Biochemist: The target is 6-carboxy-5,6,7,8-tetrahydropterin synthase: MKEKFISTKVFDGYSTVFRQWRAEETHCKYLHGYGVSFLITFEGELDERNWVWDFGGMKRAKGTIDGKSPKDWMDYMFDHTLVVAEDDPYAYAFKKMDEAGVAQVRIVPAVGAERFAQFVFTKVDEFVQEETEGRVSVRRVEFRENNKNSAIYEPR

The starting nanobody is: QVQLVESGGGLVQAGDSLRLACAASGITSNIVAMGWFRQAPGKEREYIARIFSTSGRAYYADSVKGRYTISRDNAKNTAYLQMNSLKPEDTANYYCAARRAGGWGSPDDPYAYWGQGTQVTVSS

Predicted complex (target, then binder):
């Protein structure tokens, strides 16, 4: 019987702008800058080197995320970016800001702490499962938008 | 909970083509990959192909490379297996299976969900 182990990786230092356009009664409907981070929890059996996951693999490509390493993909999506829900009524206007060179816009299915955790989970879980041929998976992702608030996506 | 249902099996002649479908229902966000396996009478179950949910990257067993193509329609949560240049040796019960997101399944089986199978018979 093979034991399962847990390892974690933090991606932090991101400057991310977003708004929750349906939050009409709050200031969250406006664009805000956030200092965001992600804690990704991996689970799996140890390999022959006694590792759950080779963290160096986050920079090396084998089964990439949208053509990028996991690290490059996280940076592309969340570092100095304006993240916009695809159903935001102002998505077109934000894209024009990108075309004009004044914002780096990223379109995602949904915006919010819980949805960002889910989005990152989905991308990284597929990557590690493919790279390790199923030996490793993502257990959970925690998105932190400041020192007080976070959200966790943990499917079960 | 995920449920998988295969369809498209049948009797064909050598050299023919056939397309199998596997419809997934339930909490389909739990699926990181879908795959096809086959089992001929008296033989062990054989891996055929798999496709990853977000990247669409496909992998094939050597026995079917060049003849089979796996694809997925994400809107319908359905995986397809296009089988060309069929041979009598391809006769088997074909099973759809899915790998679970966030876990590599039980210690004994990385594919957490299985369909009931659909029979493919290739006559000479």
């Amino acid at each position: 019987m093979k034991e399962k182990f847990i390892s974690t990786k933090v991606f932090d230092g991101y400057s991310t702008v977003f708004r929750q356009w349906r939050a009409e009664e709050t200031h969250c409907k406006y664009l805000h800058g956030y200092g965001v981070s992600f804690l990704i929890t991996f689970e799996g059996e140890l390999d022959e080197r006694n590792w759950v996951w080779d963290f160096g693999g986050m920079k090396r490509a084998k089964g990439t995320i949208d053509g990028k390493s996991p690290k490059d993909w996280m940076d592309y999506m969340f570092d100095h970016t304006l993240v916009v829900a695809e159903d935001d009524p102002y998505a077109y206007a934000f894209k024009k800001m990108d075309e004009a060179g004044v914002a780096q816009v990223r379109i995602v299915p949904a915006v919010g702490a819980e949805r960002f955790a889910q989005f990152v989970f989905t991308k990284v879980d597929e990557f590690v499962q493919e790279e390790t041929e199923g030996r490793v998976s993502v257990r959970r992702v925690e998105f932190r938008e400041n020192n007080k608030n976070s959200a966790i996506y943990e499917p079960r | 909970q995920v449920q998988l249902v295969e369809s498209g099996g049948g009797l064909v002649q050598a050299g023919d083509s056939l397309r199998l479908a596997c419809a997934a229902s339930g909490i389909t966000s739990n699926i990181v990959a879908m795959g096809w396996f086959r089992q001929a009478p008296g033989k062990e179950r054989e891996y055929i192909a798999r496709i990853f949910s977000t990247s669409g990257r496909a992998y094939y067993a050597d026995s079917v490379k060049g003849r089979y193509t796996i694809s997925r329609d994400n809107a319908k949560n359905t995986a397809y297996l296009q089988m060309n240049s069929l041979k009598p040796e391809d006769t088997a019960n074909y099973y759809c299976a899915a790998r679970r997101a966030g876990g590599w399944g039980s210690p004994d089986d990385p594919y957490a969900y299985w369909g009931q199978g659909t029979q493919v018979t290739v006559s000479s």

Structural biologist: All structures and binding effects discussed here are computed predictions, not laboratory measurements.

Biochemist: Numbering sequentially along each chain, what do the binder swaps S55R and R57H do in CDR2?

Structural biologist: The candidate scores far below the start and cannot be placed reliably. Originally, S55 hydrogen-bonds to target E126, while R57 bonds to the target's T64 backbone and forms a salt bridge with its E130. Histidine, shorter and mostly neutral, probably cannot keep that bridge.

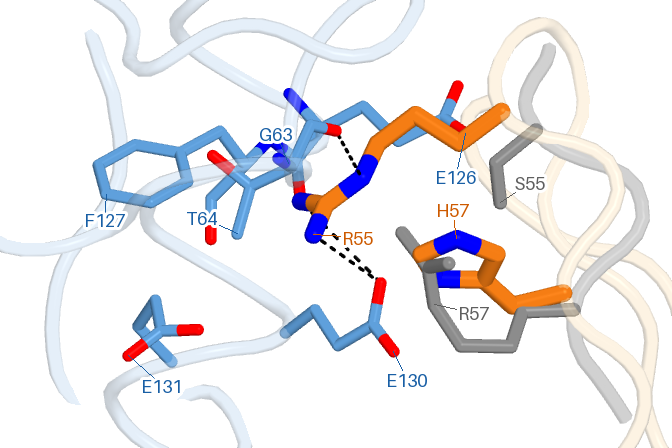
S55R and R57H, old side chains gray and new orange, with target T64, E126 and E130 in blue. Only one of the repeated predictions is pictured each time, with dashes for its possible hydrogen bonds; the description keeps to bonds found in a majority of the models.

Biochemist: What about T54R in CDR2 with W104R in CDR3?

Structural biologist: The modelled interface deteriorates sharply. T54 ordinarily hydrogen-bonds to target E126, and W104 rests against target K4. Arginine might repel that lysine, but no dependable pose emerges to show it.

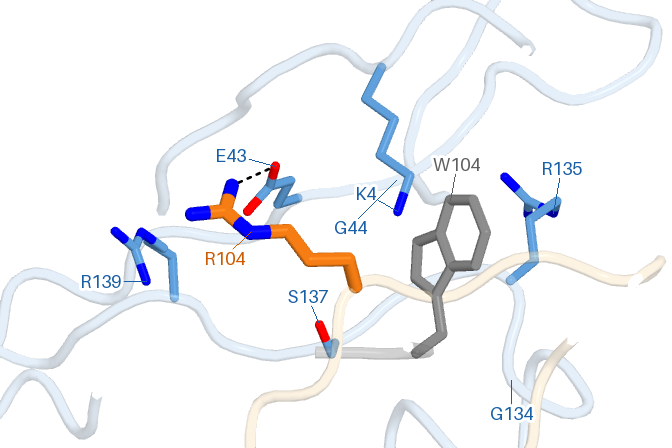
W104R with target K4, E43 and R135.

Biochemist: And R99Y with G102T, both in CDR3?

Structural biologist: This pair scores far below the start, with its placement uncertain. R99 only grazes the target, but the G102 backbone bonds to target D125 and S137, a close approach that a branched side chain may obstruct.

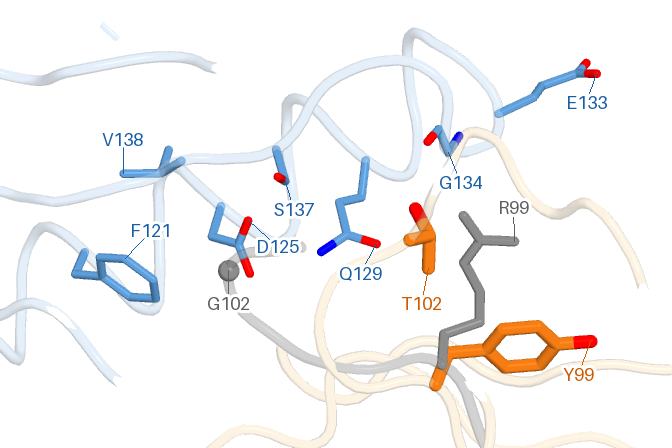
R99Y and G102T overlaid on the earlier pose, with target D125, Q129 and S137.

Biochemist: How do F52D and Y59V fare in CDR2?

Structural biologist: They score far below the start and yield no trustworthy pose. Both original rings lie against E130 on the target helix, and Y59 also hydrogen-bonds to it. Losing them and putting aspartate beside glutamates is plausibly costly.

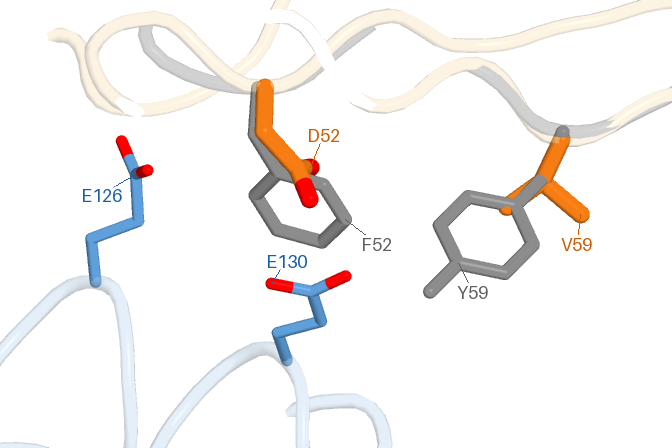
F52D and Y59V on the earlier pose, with target E126 and E130.

Biochemist: Suppose S53Y and Y59R in CDR2 accompany R100L and G103H in CDR3?

Structural biologist: The modelled interface deteriorates severely, leaving no clear arrangement. S53, R100 and G103 originally make backbone hydrogen bonds to target E126, Q129 and S137, respectively. Added bulk could disturb these, and the Y59 hydroxyl is lost too.

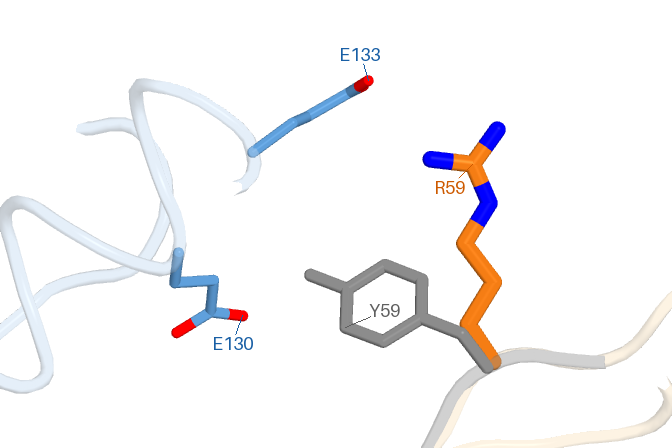
Y59R on the earlier pose, with target E130 and E133.

Biochemist: What comes of A33L in CDR1 and P107L in CDR3?

Structural biologist: The modelled interface improves, and both swaps carry forward in the best design so far. Unlike the proline, L107 settles against target K4, perhaps using the lysine's hydrocarbon stretch. Position 33 has no steady target contact before or after, though an indirect contribution remains possible.

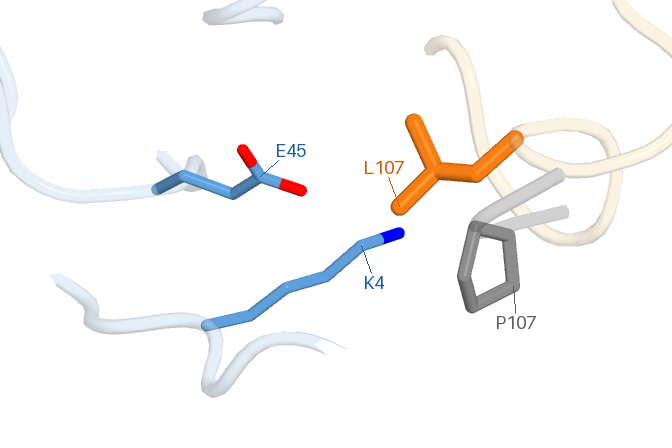
P107L with target K4 and E45.

Biochemist: From there, what about F52L, S53D and Y59F in CDR2, plus G103K in CDR3?

Structural biologist: That scores far below the best design so far, without a reliable pose. Phenylalanine lacks the hydroxyl that Y59 offers target E130, and D53 may be repelled by target E126.

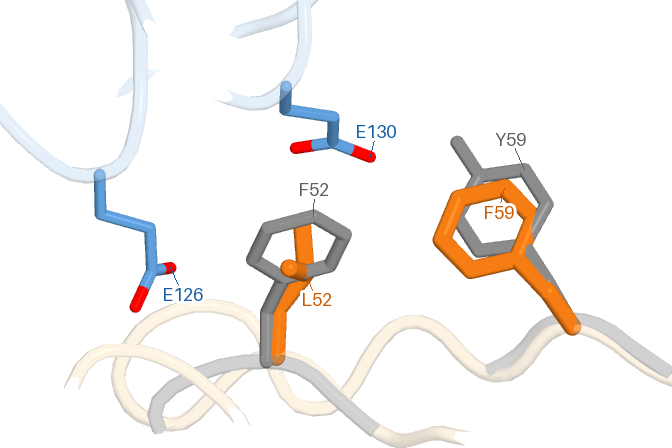
F52L and Y59F on the earlier pose, with target E126 and E130.

Biochemist: And two valines, F52V and L107V?

Structural biologist: The modelled interface deteriorates greatly, and the binder's position becomes unclear. F52 covers target E126 and E130, while L107 meets target K4. Valine is still hydrophobic but may be too short at either site.

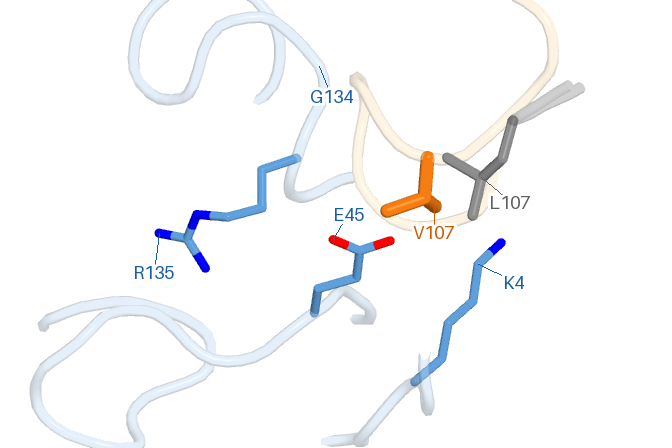
L107V on the earlier pose, with target K4 and E45.

Biochemist: What if V32Y in CDR1 joins F52Y?

Structural biologist: Together they score far below the best design so far, with no convincing placement. Both original side chains nestle against target E126, so a new ring or an extra hydroxyl could crowd the helix.

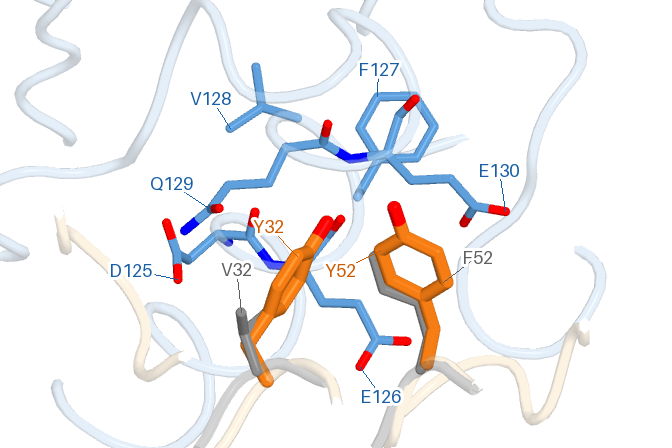
V32Y and F52Y on the earlier pose, with target E126, Q129 and E130.

Biochemist: How about V32I with R100E?

Structural biologist: The modelled interface deteriorates badly, leaving the pose unresolved. In the best design so far, R100 lies along target R156 and hydrogen-bonds to its backbone. Glutamate's side chain cannot donate such a bond, although the larger I32 beside target E126 may also matter.

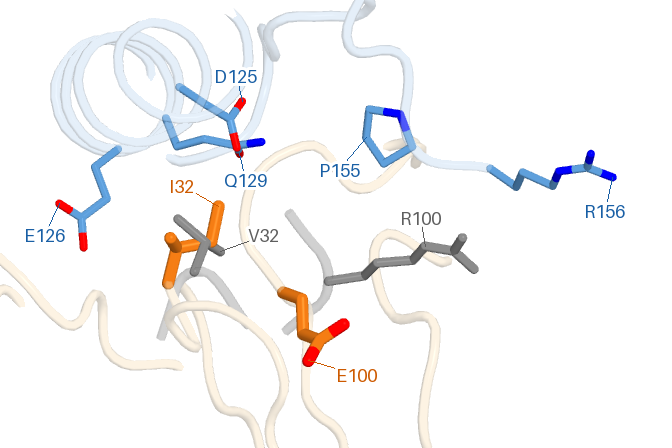
V32I and R100E with target E126 and R156.

Biochemist: What happens with T54L in CDR2 and A101Y in CDR3?

Structural biologist: The candidate scores far below the best design so far. Leucine removes a hydroxyl bonded to target E126, and tyrosine replaces an alanine that skims target F121, D125 and Q129. Without a credible pose, the cause stays open.

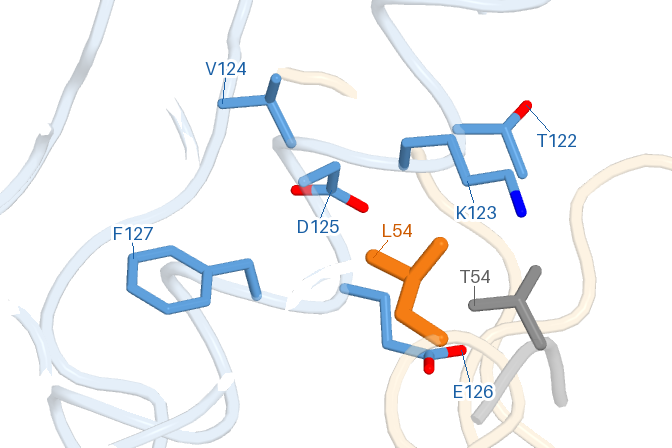
T54L on the earlier pose, with target K123 and E126.

Biochemist: And V32S with G102Y?

Structural biologist: Here the modelled interface deteriorates steeply, with no settled pose. Serine offers less nonpolar surface to target E126, and tyrosine may not fit where the G102 backbone bonds to target D125.

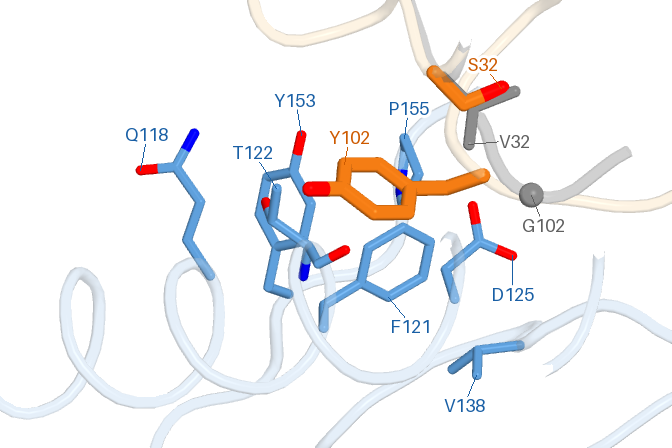
V32S and G102Y on the earlier pose, with target F121, T122 and D125.

Biochemist: What does A101Y do alongside G103T?

Structural biologist: The pair scores far below the best design so far and has no dependable placement. A101 only brushes the target, as G103 does at target S137, so lost contacts hardly explain it.

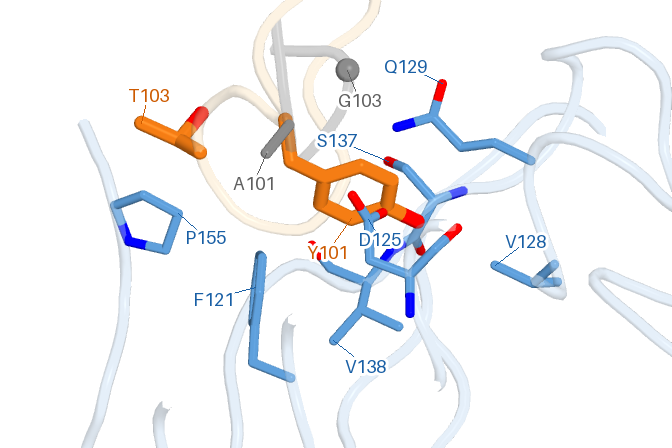
A101Y and G103T on the earlier pose, with target D125, Q129 and S137.

Biochemist: Take F52R, S55N and Y59N in CDR2, with W104Q in CDR3. What follows?

Structural biologist: The modelled interface deteriorates heavily, and the pose is uncertain. Aromatic surface disappears from target E126 and E130, and from target E43, which W104 now contacts. Flexible polar side chains probably replace those broad rings poorly.

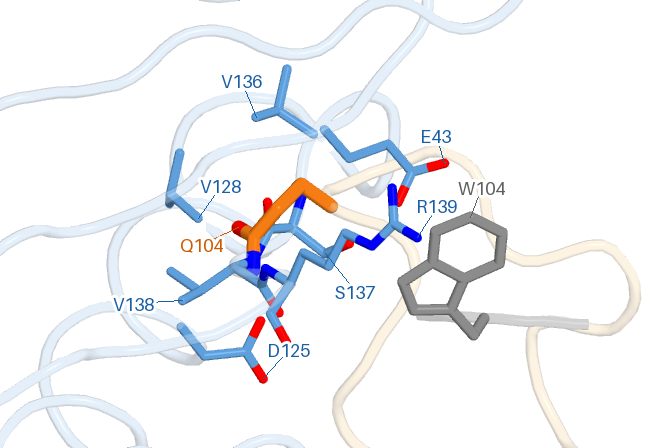
W104Q on the earlier pose, with target E43, S137 and R139.

Biochemist: What about T54L with the CDR3 swaps A101R, L107P and D109E?

Structural biologist: It scores far below the best design so far, and the binder sits differently. Position 54 leaves target E126 for glancing contacts around target K4 and R135, while R101 just reaches target E133. Neither P107 nor E109 holds a steady contact.

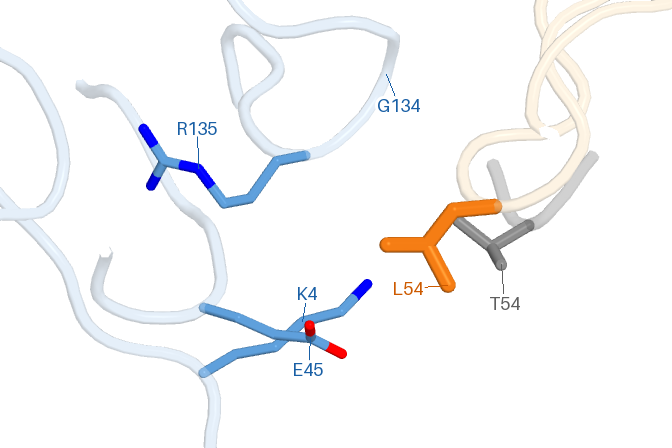
T54L with the old binder laid onto the new pose, beside target K4, E45, G134 and R135.

Biochemist: And T54L with the CDR3 swaps A101Y, G103T and P110V?

Structural biologist: This candidate scores above the best design so far, and all four swaps carry forward. L54 loses the side-chain hydrogen bond to target E126 but keeps the backbone one, and leans on target K123 and E126. Y101 lies against target T122 and D125, where alanine made little contact. The T103 backbone bonds to target Q129, and binder G105 gains a backbone bond with target G134.

Biochemist: Haven't three of those swaps appeared already?

Structural biologist: Yes, in candidates that score far lower, so their effects seem to depend on context. Position 110 has no steady target contact either way. Removing its proline might let CDR3 accommodate the other swaps, but no candidate isolates that.

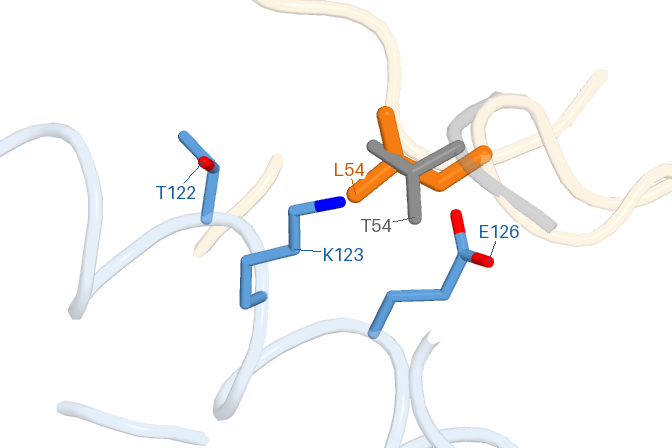
T54L with target T122, K123 and E126.

Biochemist: On that design, what do R100L and Y101F do?

Structural biologist: The modelled interface deteriorates drastically, with no reliable placement. Leucine cannot make R100's side-chain bond to the target R156 backbone. Phenylalanine keeps the ring that meets target T122 and D125 but drops the hydroxyl. Either loss could matter.

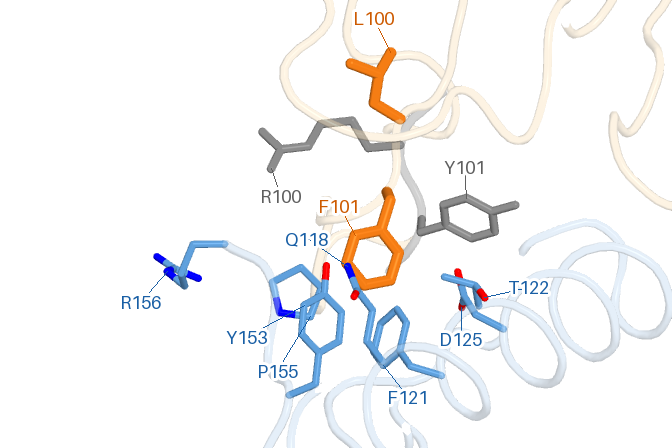
R100L and Y101F on the earlier pose, with target T122, D125 and R156.

Biochemist: And L54D and Y59G in CDR2, with G102L and S106T in CDR3?

Structural biologist: They score far below the best design so far, and the pose is in doubt. S106 scarcely meets target E133, so likelier causes are aspartate near target E126, the missing ring at target E130, or bulk replacing G102.

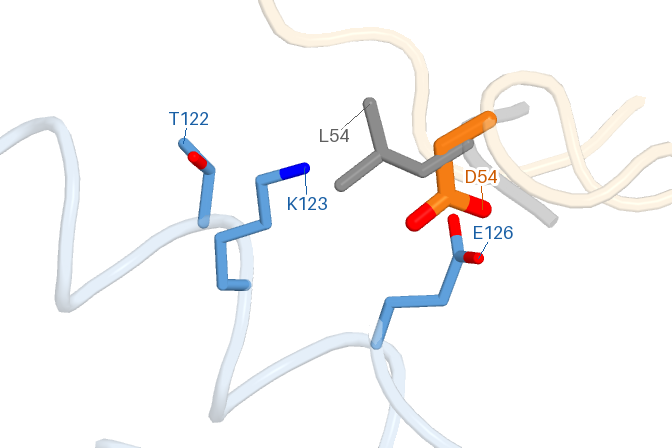
L54D on the earlier pose, with target T122, K123 and E126.

Biochemist: Which design is best overall?

Structural biologist: The one carrying A33L, T54L, A101Y, G103T, P107L and P110V, which scores far above the start and has a confidently predicted interface: QVQLVESGGGLVQAGDSLRLACAASGITSNIVLMGWFRQAPGKEREYIARIFSLSGRAYYADSVKGRYTISRDNAKNTAYLQMNSLKPEDTANYYCAARRYGTWGSLDDVYAYWGQGTQVTVSS

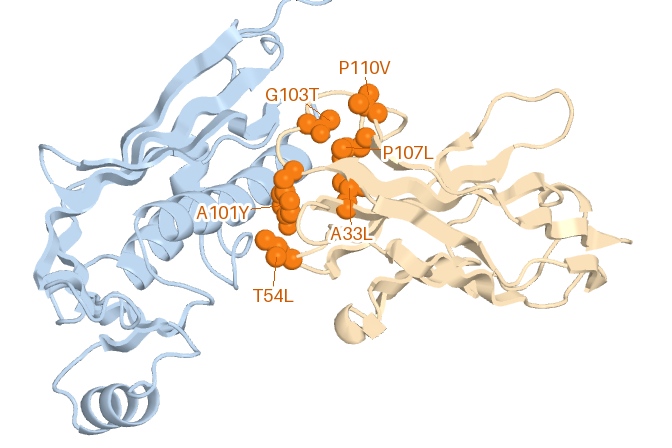
The final complex, target pale blue and binder pale orange, with side chains that differ from the start as orange spheres.

Biochemist: So what does this target want from a binder?

Structural biologist: The predictions favor surrounding the target helix's E126 and E130 with both nonpolar surface and hydrogen bonds. On the binder, that means compact V32, aromatic F52 and aliphatic L54, together with the S53 backbone, hydroxyls at S55 and Y59, and a positive R57.

In CDR3, they favor arginines at 99 and 100 bonding to target Q129 and R156, and tyrosine at 101 against target T122 and D125. G102, T103 and G105 supply backbone bonds, while W104 covers target K4 and E43 through E45, and L107 now rests on target E133 and G134.

They disfavor candidates that enlarge G102, strip the aromatic rings or put acids near the helix's glutamates. Because swaps always come in groups, these cautions are inferences, and a swap from a low-scoring combination can still suit another.